Editing an antibody Fv against PF0239

The target is the UPF0147 protein PF0239 from Pyrococcus furiosus: MIVEVVVMTNIEERINQIIQVLREQVVQDTAVPRNIRRAAEQAIEALQNKEKEPAVRAADAIAILEEISEDPNMPLHTRTIIWEVLGALEQIK

The starting Fv, numbered sequentially along each chain, is: VH: QVQLVQSGAEVKKPGASVKVSCKAFGYTSTNYLIHWVRQAPGQGLEWVGWIYMGDGVTNYAQKFQGRVTMTRDTSISTAYMELSRLRSDDTAVYYCARQSLRYRGRFIWGQGTMVTVSS VL: DIQMTQSPSSVSASVGDRVTIACRASESTIPLLNWYQQRPGKAPQLLIYADSNLQSGVPSRFSGSGSGTDFTLTINSLQPEDFATYYCQQDPFGVLTFGGGTKLEIK

Structure prediction before any mutation:
Amino acid sequence: MIVEVVVMTNIEERINQIIQVLREQVVQDTAVPRNIRRAAEQAIEALQNKEKEPAVRAADAIAILEEISEDPNMPLHTRTIIWEVLGALEQIK
Amino acid sequence: QVQLVQSGAEVKKPGASVKVSCKAFGYTSTNYLIHWVRQAPGQGLEWVGWIYMGDGVTNYAQKFQGRVTMTRDTSISTAYMELSRLRSDDTAVYYCARQSLRYRGRFIWGQGTMVTVSS
Amino acid sequence: DIQMTQSPSSVSASVGDRVTIACRASESTIPLLNWYQQRPGKAPQLLIYADSNLQSGVPSRFSGSGSGTDFTLTINSLQPEDFATYYCQQDPFGVLTFGGGTKLEIK
Repeated sequence: MIVEVVVMTNIEERINQIIQVLREQVVQDTAVPRNIRRAAEQAIEALQNKEKEPAVRAADAIAILEEISEDPNMPLHTRTIIWEVLGALEQIK
Repeated sequence: QVQLVQSGAEVKKPGASVKVSCKAFGYTSTNYLIHWVRQAPGQGLEWVGWIYMGDGVTNYAQKFQGRVTMTRDTSISTAYMELSRLRSDDTAVYYCARQSLRYRGRFIWGQGTMVTVSS
Repeated sequence: DIQMTQSPSSVSASVGDRVTIACRASESTIPLLNWYQQRPGKAPQLLIYADSNLQSGVPSRFSGSGSGTDFTLTINSLQPEDFATYYCQQDPFGVLTFGGGTKLEIK
């Protein structure tokens, strides 16, 4: 159990950290417009899709988040979070 | 390849304003941030704020709120930082630094602009 | 706000030595920590990005490691040109945050 978790887990831990940031800083922030919160939920779902390799999950999440990344209605704080998440996802190969 | 060139040194009196420019060469994309970072003589690096070149949205450090204004002119790939109500402890080298939104860890720095505030 | 504590504030070492510089963040962030070298009178130069990635053109004697809140820059065979000040930096939520710097002096 522990060995299996460790072997799979540096990439999965990074993905879980990204999911936590999206959930806590975007999805749960009711000041964020609904379309942006929904995109964050979709990115989380893509990242959790264990049928795909981590790099594919990251690429799918990038595609979702890039579509809303220039939305003028995005609050400043949220925009910087989305850019940070996109940067972290780029490191998942 | 990509290069940031800043405007020349400035000498100002307390109470004046200064406007520093930062021109990007080597491409025409606007999908990047320009950060402004200053360094007082013998001191460390202090973040002032950023501007997104795509739509002009800004984010300022709390210390500079109300005194700093960042603008851009995308037709000449240039960002500006204006600092008002100058005081002697604003004496520093002011750097611009470019950050790509996609590759956030890869900063490109300008050469710096010395701003001296003295009586 | 994330704060970065850098230690030591200065270090004196000989050519060929192994030098280690520490950086501690006040909170754990997604691992995007950079290291810079700044020579006197020059702009900072990126050495390491995203914790451990070596910037193009940087000698392999430089390495970055760490995670969470604790990060390390290592120089594995100090050369005369490595005399400089070194800064760690994160950009949590787009806010550039720097360590206080470590001045490396060669004996």

All structures and outcomes here are computed predictions, untested by experiment.

Problem 1. Heavy L33 rests on target W83, heavy R102 forms salt bridges with target E66 and E90, and light A50 touches target Q91. Does heavy L33I/R102N with light A50H improve or worsen predicted binding?

Solution. It worsens it greatly, and the start remains the best design so far. The model cannot place this variant reliably. Losing the charge that pairs with the glutamates is a plausible cause, but no edit is isolated.

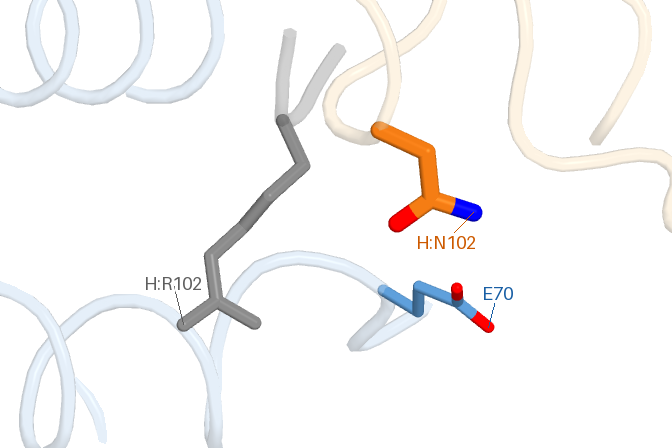
Heavy R102N near target E70, with the old binder laid onto the new pose, the old side chain gray, the new one orange and the target blue. Each close-up shows one of several predicted models, with close polar atoms joined by dashes; a bond that most other predictions lack is treated as absent in the text.

Problem 2. Heavy R104 lies against target W83, E84 and G87. Is heavy R104N positive, negative or null for predicted affinity?

Solution. Null, most likely, and the edit is not kept. The shorter asparagine only grazes target Q91, while light P31 gains contacts with target R14 and Q17, perhaps compensating.

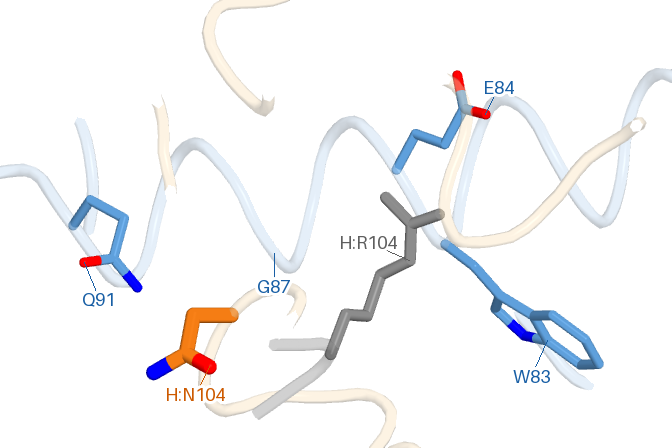
Heavy R104N with target W83, E84, G87 and Q91.

Problem 3. Heavy R104Y replaces the same arginine over target W83, E84 and G87. Does modelled binding go down?

Solution. No, it stays level, and arginine remains. The tyrosine leans on target E90 instead, which suggests that this position can trade one contact for another.

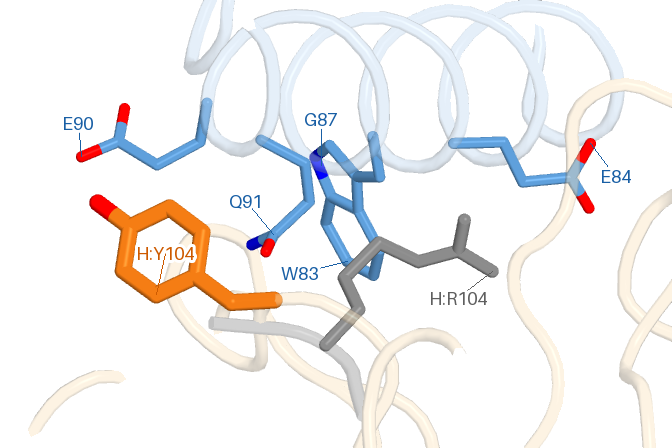
Heavy R104Y with target W83, E84, G87 and E90.

Problem 4. Heavy Y52 touches target W83, heavy R102 pairs with target E66 and E90, and light N53 skims target Q91. Assume heavy Y52E/R102H and light N53T are introduced. Is binding predicted to drop?

Solution. Yes, it is predicted to drop, so the edits are discarded. The pose is uncertain. Adding an acid while removing an arginine may suit this glutamate-rich surface poorly.

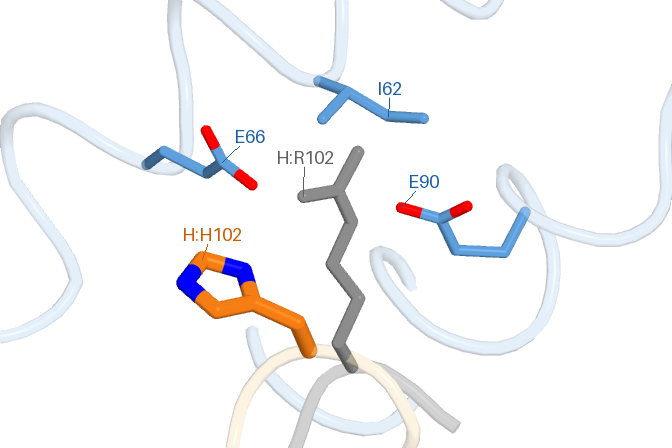
Heavy R102H with target I62, E66 and E90.

Problem 5. Heavy V57 sits against target L76. Does heavy V57W improve or worsen computed binding?

Solution. It worsens it, and valine stays. Tryptophan spreads over target M74, P75, L76 and R79, while heavy R102 loses its salt bridge to target E90. The bulky ring may disturb the wider fit despite covering more surface.

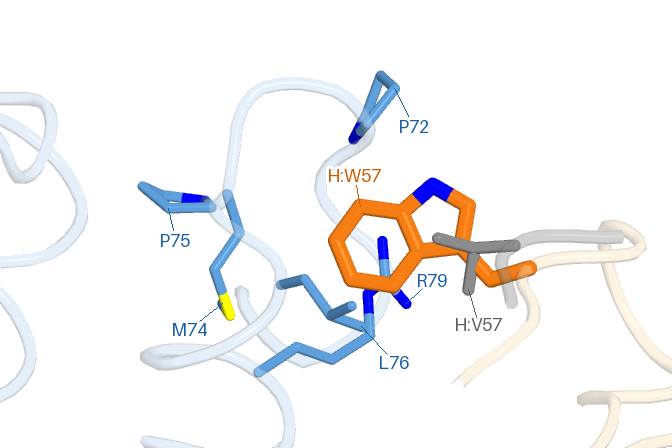
Heavy V57W with target M74, P75, L76 and R79.

Problem 6. Heavy R104M removes the charge lying over target W83, E84 and G87. Is it positive, negative or null for expected affinity?

Solution. Null, most likely, so it is set aside. Methionine still meets target E84 and G87, suggesting that a long uncharged chain can do much of the arginine's job.

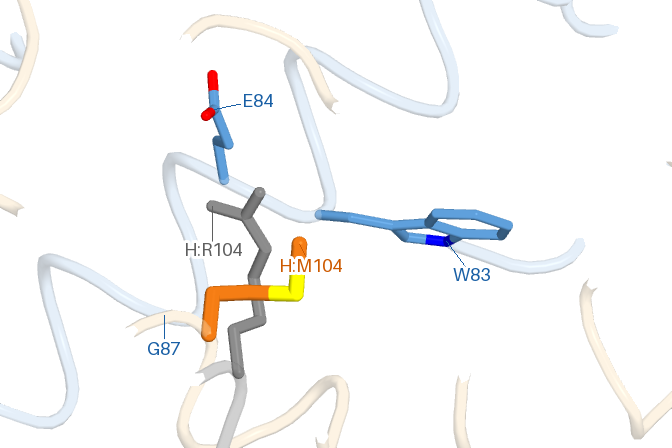
Heavy R104M with target W83, E84 and G87.

Problem 7. Heavy D55 forms a salt bridge with target R79, and heavy L101 touches target W83. After heavy D55Q/L101W, does predicted binding go down?

Solution. No, it stays level, and neither edit is kept. Glutamine hydrogen-bonds to the backbone of target P72, and tryptophan reaches target E66, W83 and L86. These gains may offset the lost salt bridges to target R79 and E90.

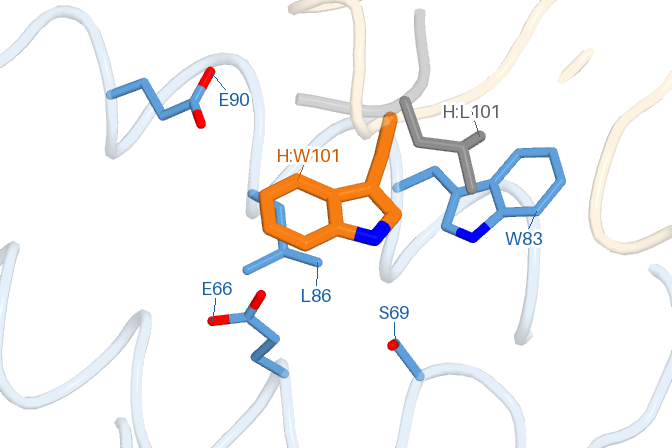
Heavy L101W with target E66, W83 and L86.

Problem 8. Light I30 nestles among target I18, V21 and A88. With light I30F, is binding predicted to drop?

Solution. No, it is predicted to stay level, and isoleucine remains. Phenylalanine keeps those partners and adds target E84 and V85. This largely hydrophobic patch seems to accept a ring without rewarding it.

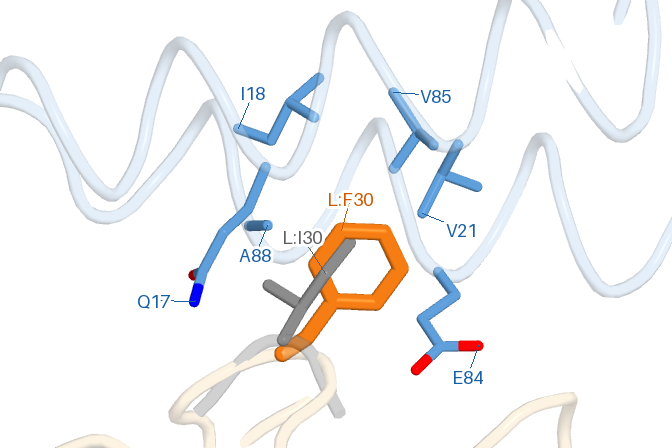
Light I30F with target I18, V21, E84, V85 and A88.

Problem 9. Heavy Y52 lies against target W83. Does heavy Y52Q improve or worsen modelled binding?

Solution. Neither; it looks neutral and is not adopted. Glutamine still contacts target W83, so an aromatic ring appears optional here.

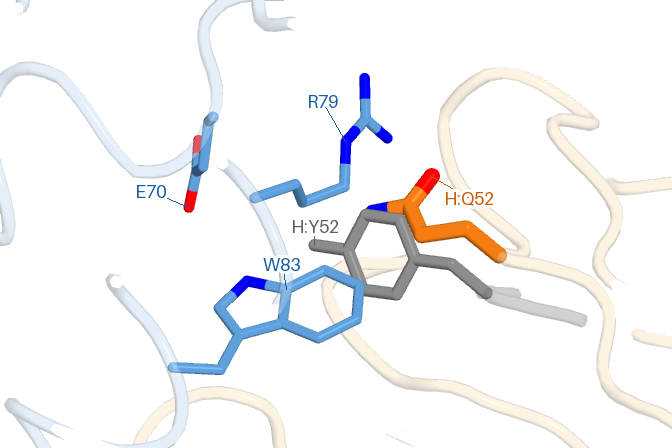
Heavy Y52Q with target E70, R79 and W83.

Problem 10. Heavy L101 touches target W83, heavy R104 covers target W83, E84 and G87, and light I30 meets target I18, V21 and A88. Is heavy L101W/R104N with light I30T positive, negative or null for predicted affinity?

Solution. Negative, most likely, and the set is dropped. No dependable pose emerges. Both heavy edits appear in neutral steps, so suspicion falls on the small, polar threonine facing a hydrophobic patch, though the combination could also be responsible.

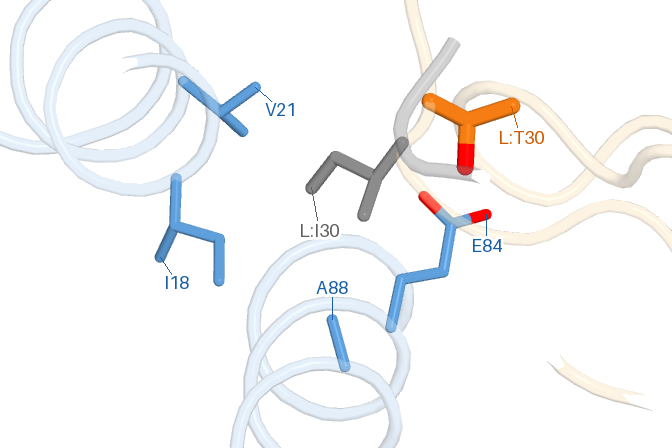
Light I30T with target I18, V21 and A88.

Problem 11. Heavy D55 pairs with target R79, and light D91 grazes target E84. After heavy D55K with light D91A, does computed binding go down?

Solution. No, it stays level, and both aspartates remain. The pose shifts, with lysine hydrogen-bonding to the backbone of target P72 and alanine just reaching target E84. The salt bridge appears replaceable.

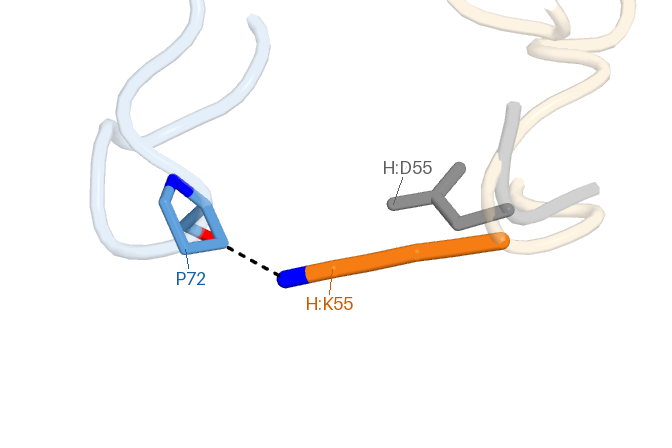
Heavy D55K near target P72, with the old binder laid onto the new pose.

Problem 12. Heavy V57 touches target L76, heavy L101 touches target W83, and light D91 skims target E84. Assume heavy V57L/L101I and light D91N are introduced. Is binding predicted to drop?

Solution. No, it is predicted to hold steady, and nothing is carried forward. Isoleucine stays on target W83, while leucine and asparagine brush target R79 and E84, respectively. Heavy R102 loses both salt bridges, so these seem dispensable, perhaps because heavy N31 gains a hydrogen bond to target E70.

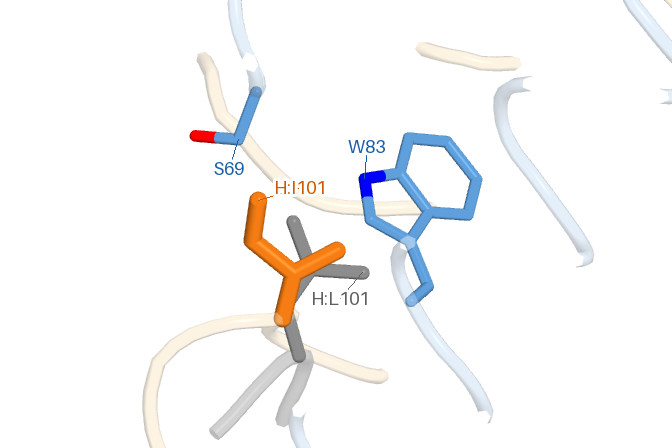
Heavy L101I with target S69 and W83.

Problem 13. Heavy T58 grazes target L76, heavy R104 covers target W83, E84 and G87, and light I30 meets target I18, V21 and A88. Does heavy T58L/R104P with light I30L improve or worsen predicted binding?

Solution. Neither; the set looks neutral and is left behind. Heavy L58 remains peripheral, and proline keeps only target G87. Light L30 contacts target Q17, I18, E84 and A88, apparently an adequate substitute for isoleucine.

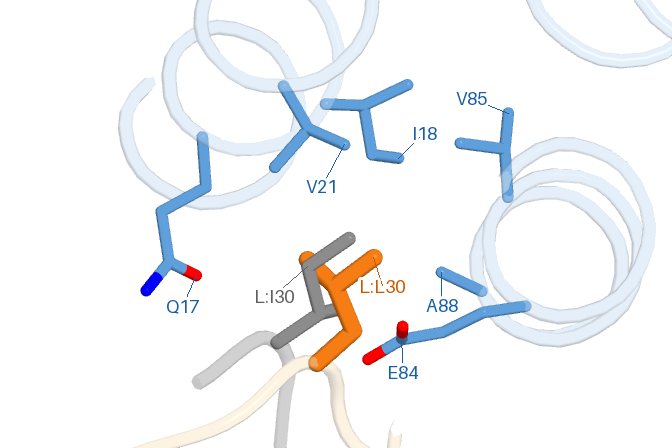
Light I30L with target Q17, I18, E84 and A88.

Problem 14. Light N53 makes slight contact with target Q91. Is light N53L positive, negative or null for modelled affinity?

Solution. Null, most likely, so asparagine stays. Leucine only brushes target Q91 and K93, probably too far out on the rim to bury much surface.

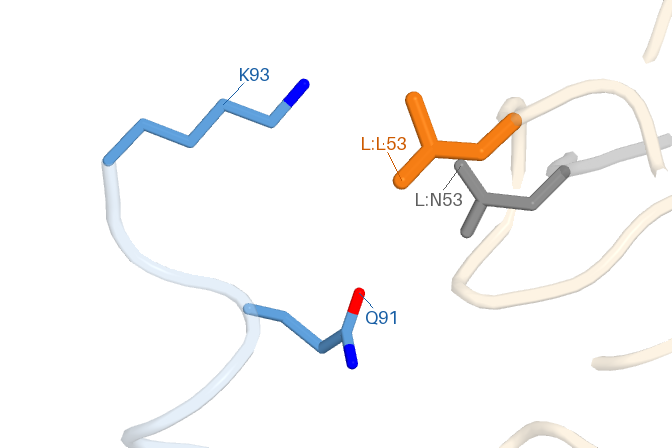
Light N53L with target Q91 and K93.

Problem 15. Heavy N59 rests on target L76, and light I30 on target I18, V21 and A88. After heavy N59F with light I30V, does expected binding go down?

Solution. Yes, it goes down, and the start is still the best design so far. With no trustworthy pose, the cause is open: phenylalanine may crowd its site, or valine may underfill the hydrophobic patch.

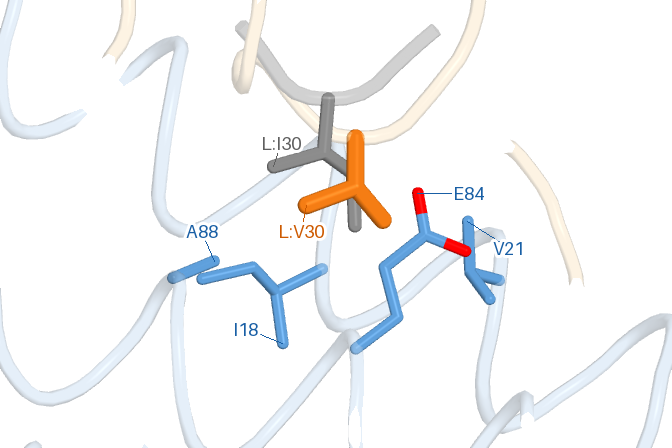
Light I30V with target I18, V21 and A88.

Problem 16. Light F93 lies against target Q25 and I81, and its backbone hydrogen-bonds to target T80 and E84. With light F93R, is binding predicted to drop?

Solution. No, it is predicted to rise, and this variant becomes the best design so far. Arginine retains only the backbone bond to target E84, so the contacts do not explain the gain. Positive charge may suit the acidic surroundings, although it forms no salt bridge.

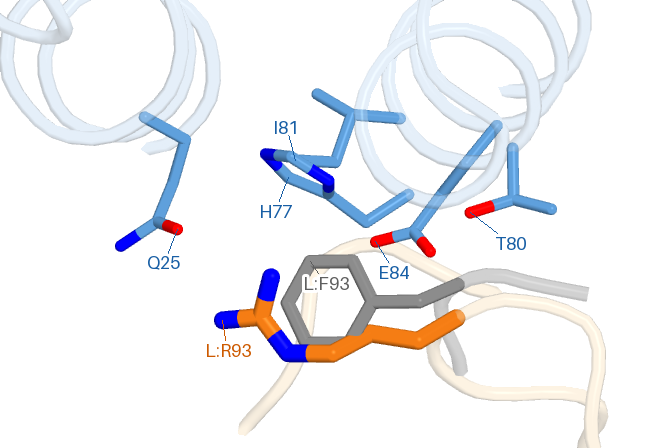
Light F93R with target Q25, T80, I81 and E84.

Problem 17. In the design carrying light R93, heavy N31 grazes target E70 and light P31 presses on target E84. Does heavy N31K with light P31A improve or worsen predicted binding?

Solution. It improves it greatly, and both edits are carried forward. Lysine only skims target E70, and alanine target R14 and E84. Elsewhere, heavy Y52 gains a hydrogen bond to target E70, and the light R93 backbone gains one to target T80. Charge attraction or a more flexible light loop may seat the binder better, but the two cannot be separated.

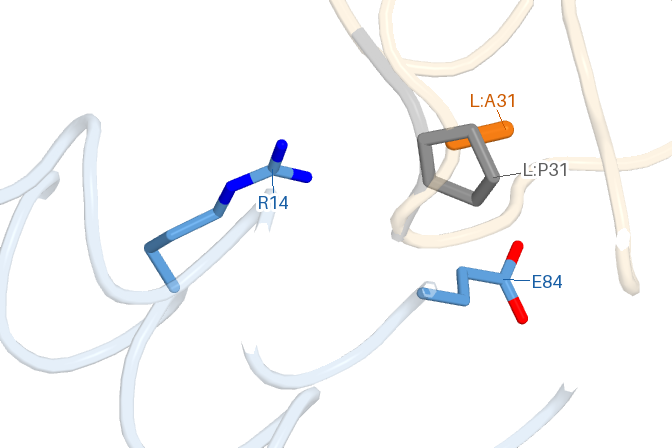
Light P31A with target R14 and E84.

Problem 18. Light L32 touches target Q91. Against the best design so far, is light L32F positive, negative or null for computed affinity?

Solution. Null, most likely, and leucine stays. The ring covers target G87, A88 and Q91, but light I30 loses target A88 and light A50 loses target Q91. It seems merely to take over its neighbours' contacts.

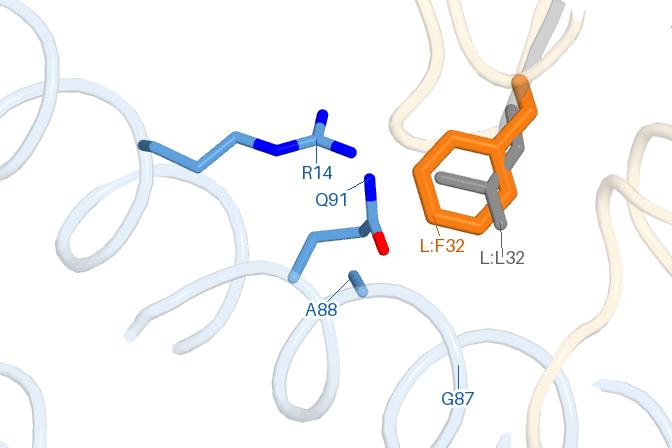
Light L32F with target G87, A88 and Q91.

Problem 19. Heavy L33 rests on target W83 and heavy Y103 on target E90, while heavy G105 has no consistent partner on the target. After heavy L33V/Y103Q/G105H, does predicted binding go down?

Solution. No, it goes up instead, and all three edits are kept. Valine still meets target W83, the glutamine's backbone hydrogen-bonds to target E90, and histidine makes no lasting target contact. Heavy R104 gains a hydrogen bond to the backbone of target W83. Heavy CDR3 may settle more favorably, though no single edit can take the credit.

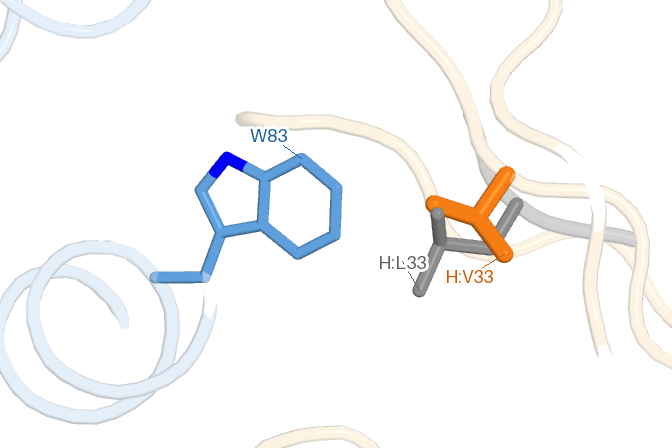
Heavy L33V with target W83.

The best design overall carries heavy N31K/L33V/Y103Q/G105H and light P31A/F93R. It has a confidently modelled interface and is predicted to bind far better than the start.

Its sequence is: VH: QVQLVQSGAEVKKPGASVKVSCKAFGYTSTKYVIHWVRQAPGQGLEWVGWIYMGDGVTNYAQKFQGRVTMTRDTSISTAYMELSRLRSDDTAVYYCARQSLRQRHRFIWGQGTMVTVSS VL: DIQMTQSPSSVSASVGDRVTIACRASESTIALLNWYQQRPGKAPQLLIYADSNLQSGVPSRFSGSGSGTDFTLTINSLQPEDFATYYCQQDPRGVLTFGGGTKLEIK

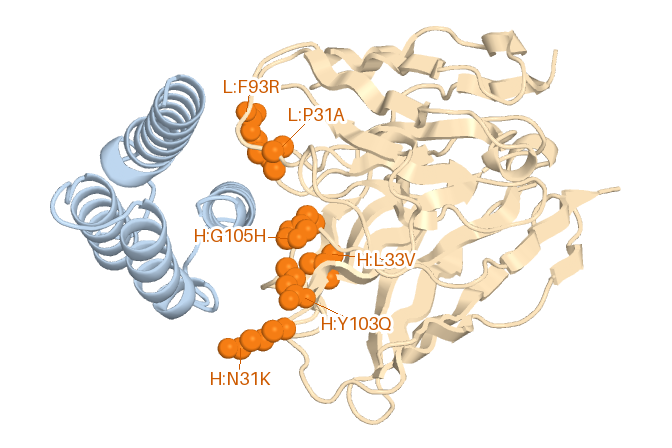
The whole final complex, with the target pale blue, the binder pale orange and side chains that differ from the start as orange spheres.

The predictions favor a binder that surrounds target W83 with heavy V33, W50, Y52, L101 and R104. Moderate aliphatic side chains serve at heavy 33 and 101, heavy 52 accepts tyrosine or glutamine, and heavy 104 tolerates varied chemistry. Light 30 appears to need a hydrophobic side chain at least as large as isoleucine for the patch around target V21 and A88.

The acidic parts of the target seem to favor positive and hydrogen-bonding partners. Heavy K31 and Y52 meet target E70, heavy R102 pairs with target E66, and the heavy Q103 backbone bonds to target E90. Arginine at light 93 is the only gain traced to a single edit, so the other retained edits are best taken in their groups.

The predictions disfavor tryptophan at heavy 57 and, less certainly because they come in combinations, replacing heavy R102, placing an acid at heavy 52 or a ring at heavy 59, and shrinking light 30. A larger side chain that simply touches more of the target is not enough to raise predicted affinity.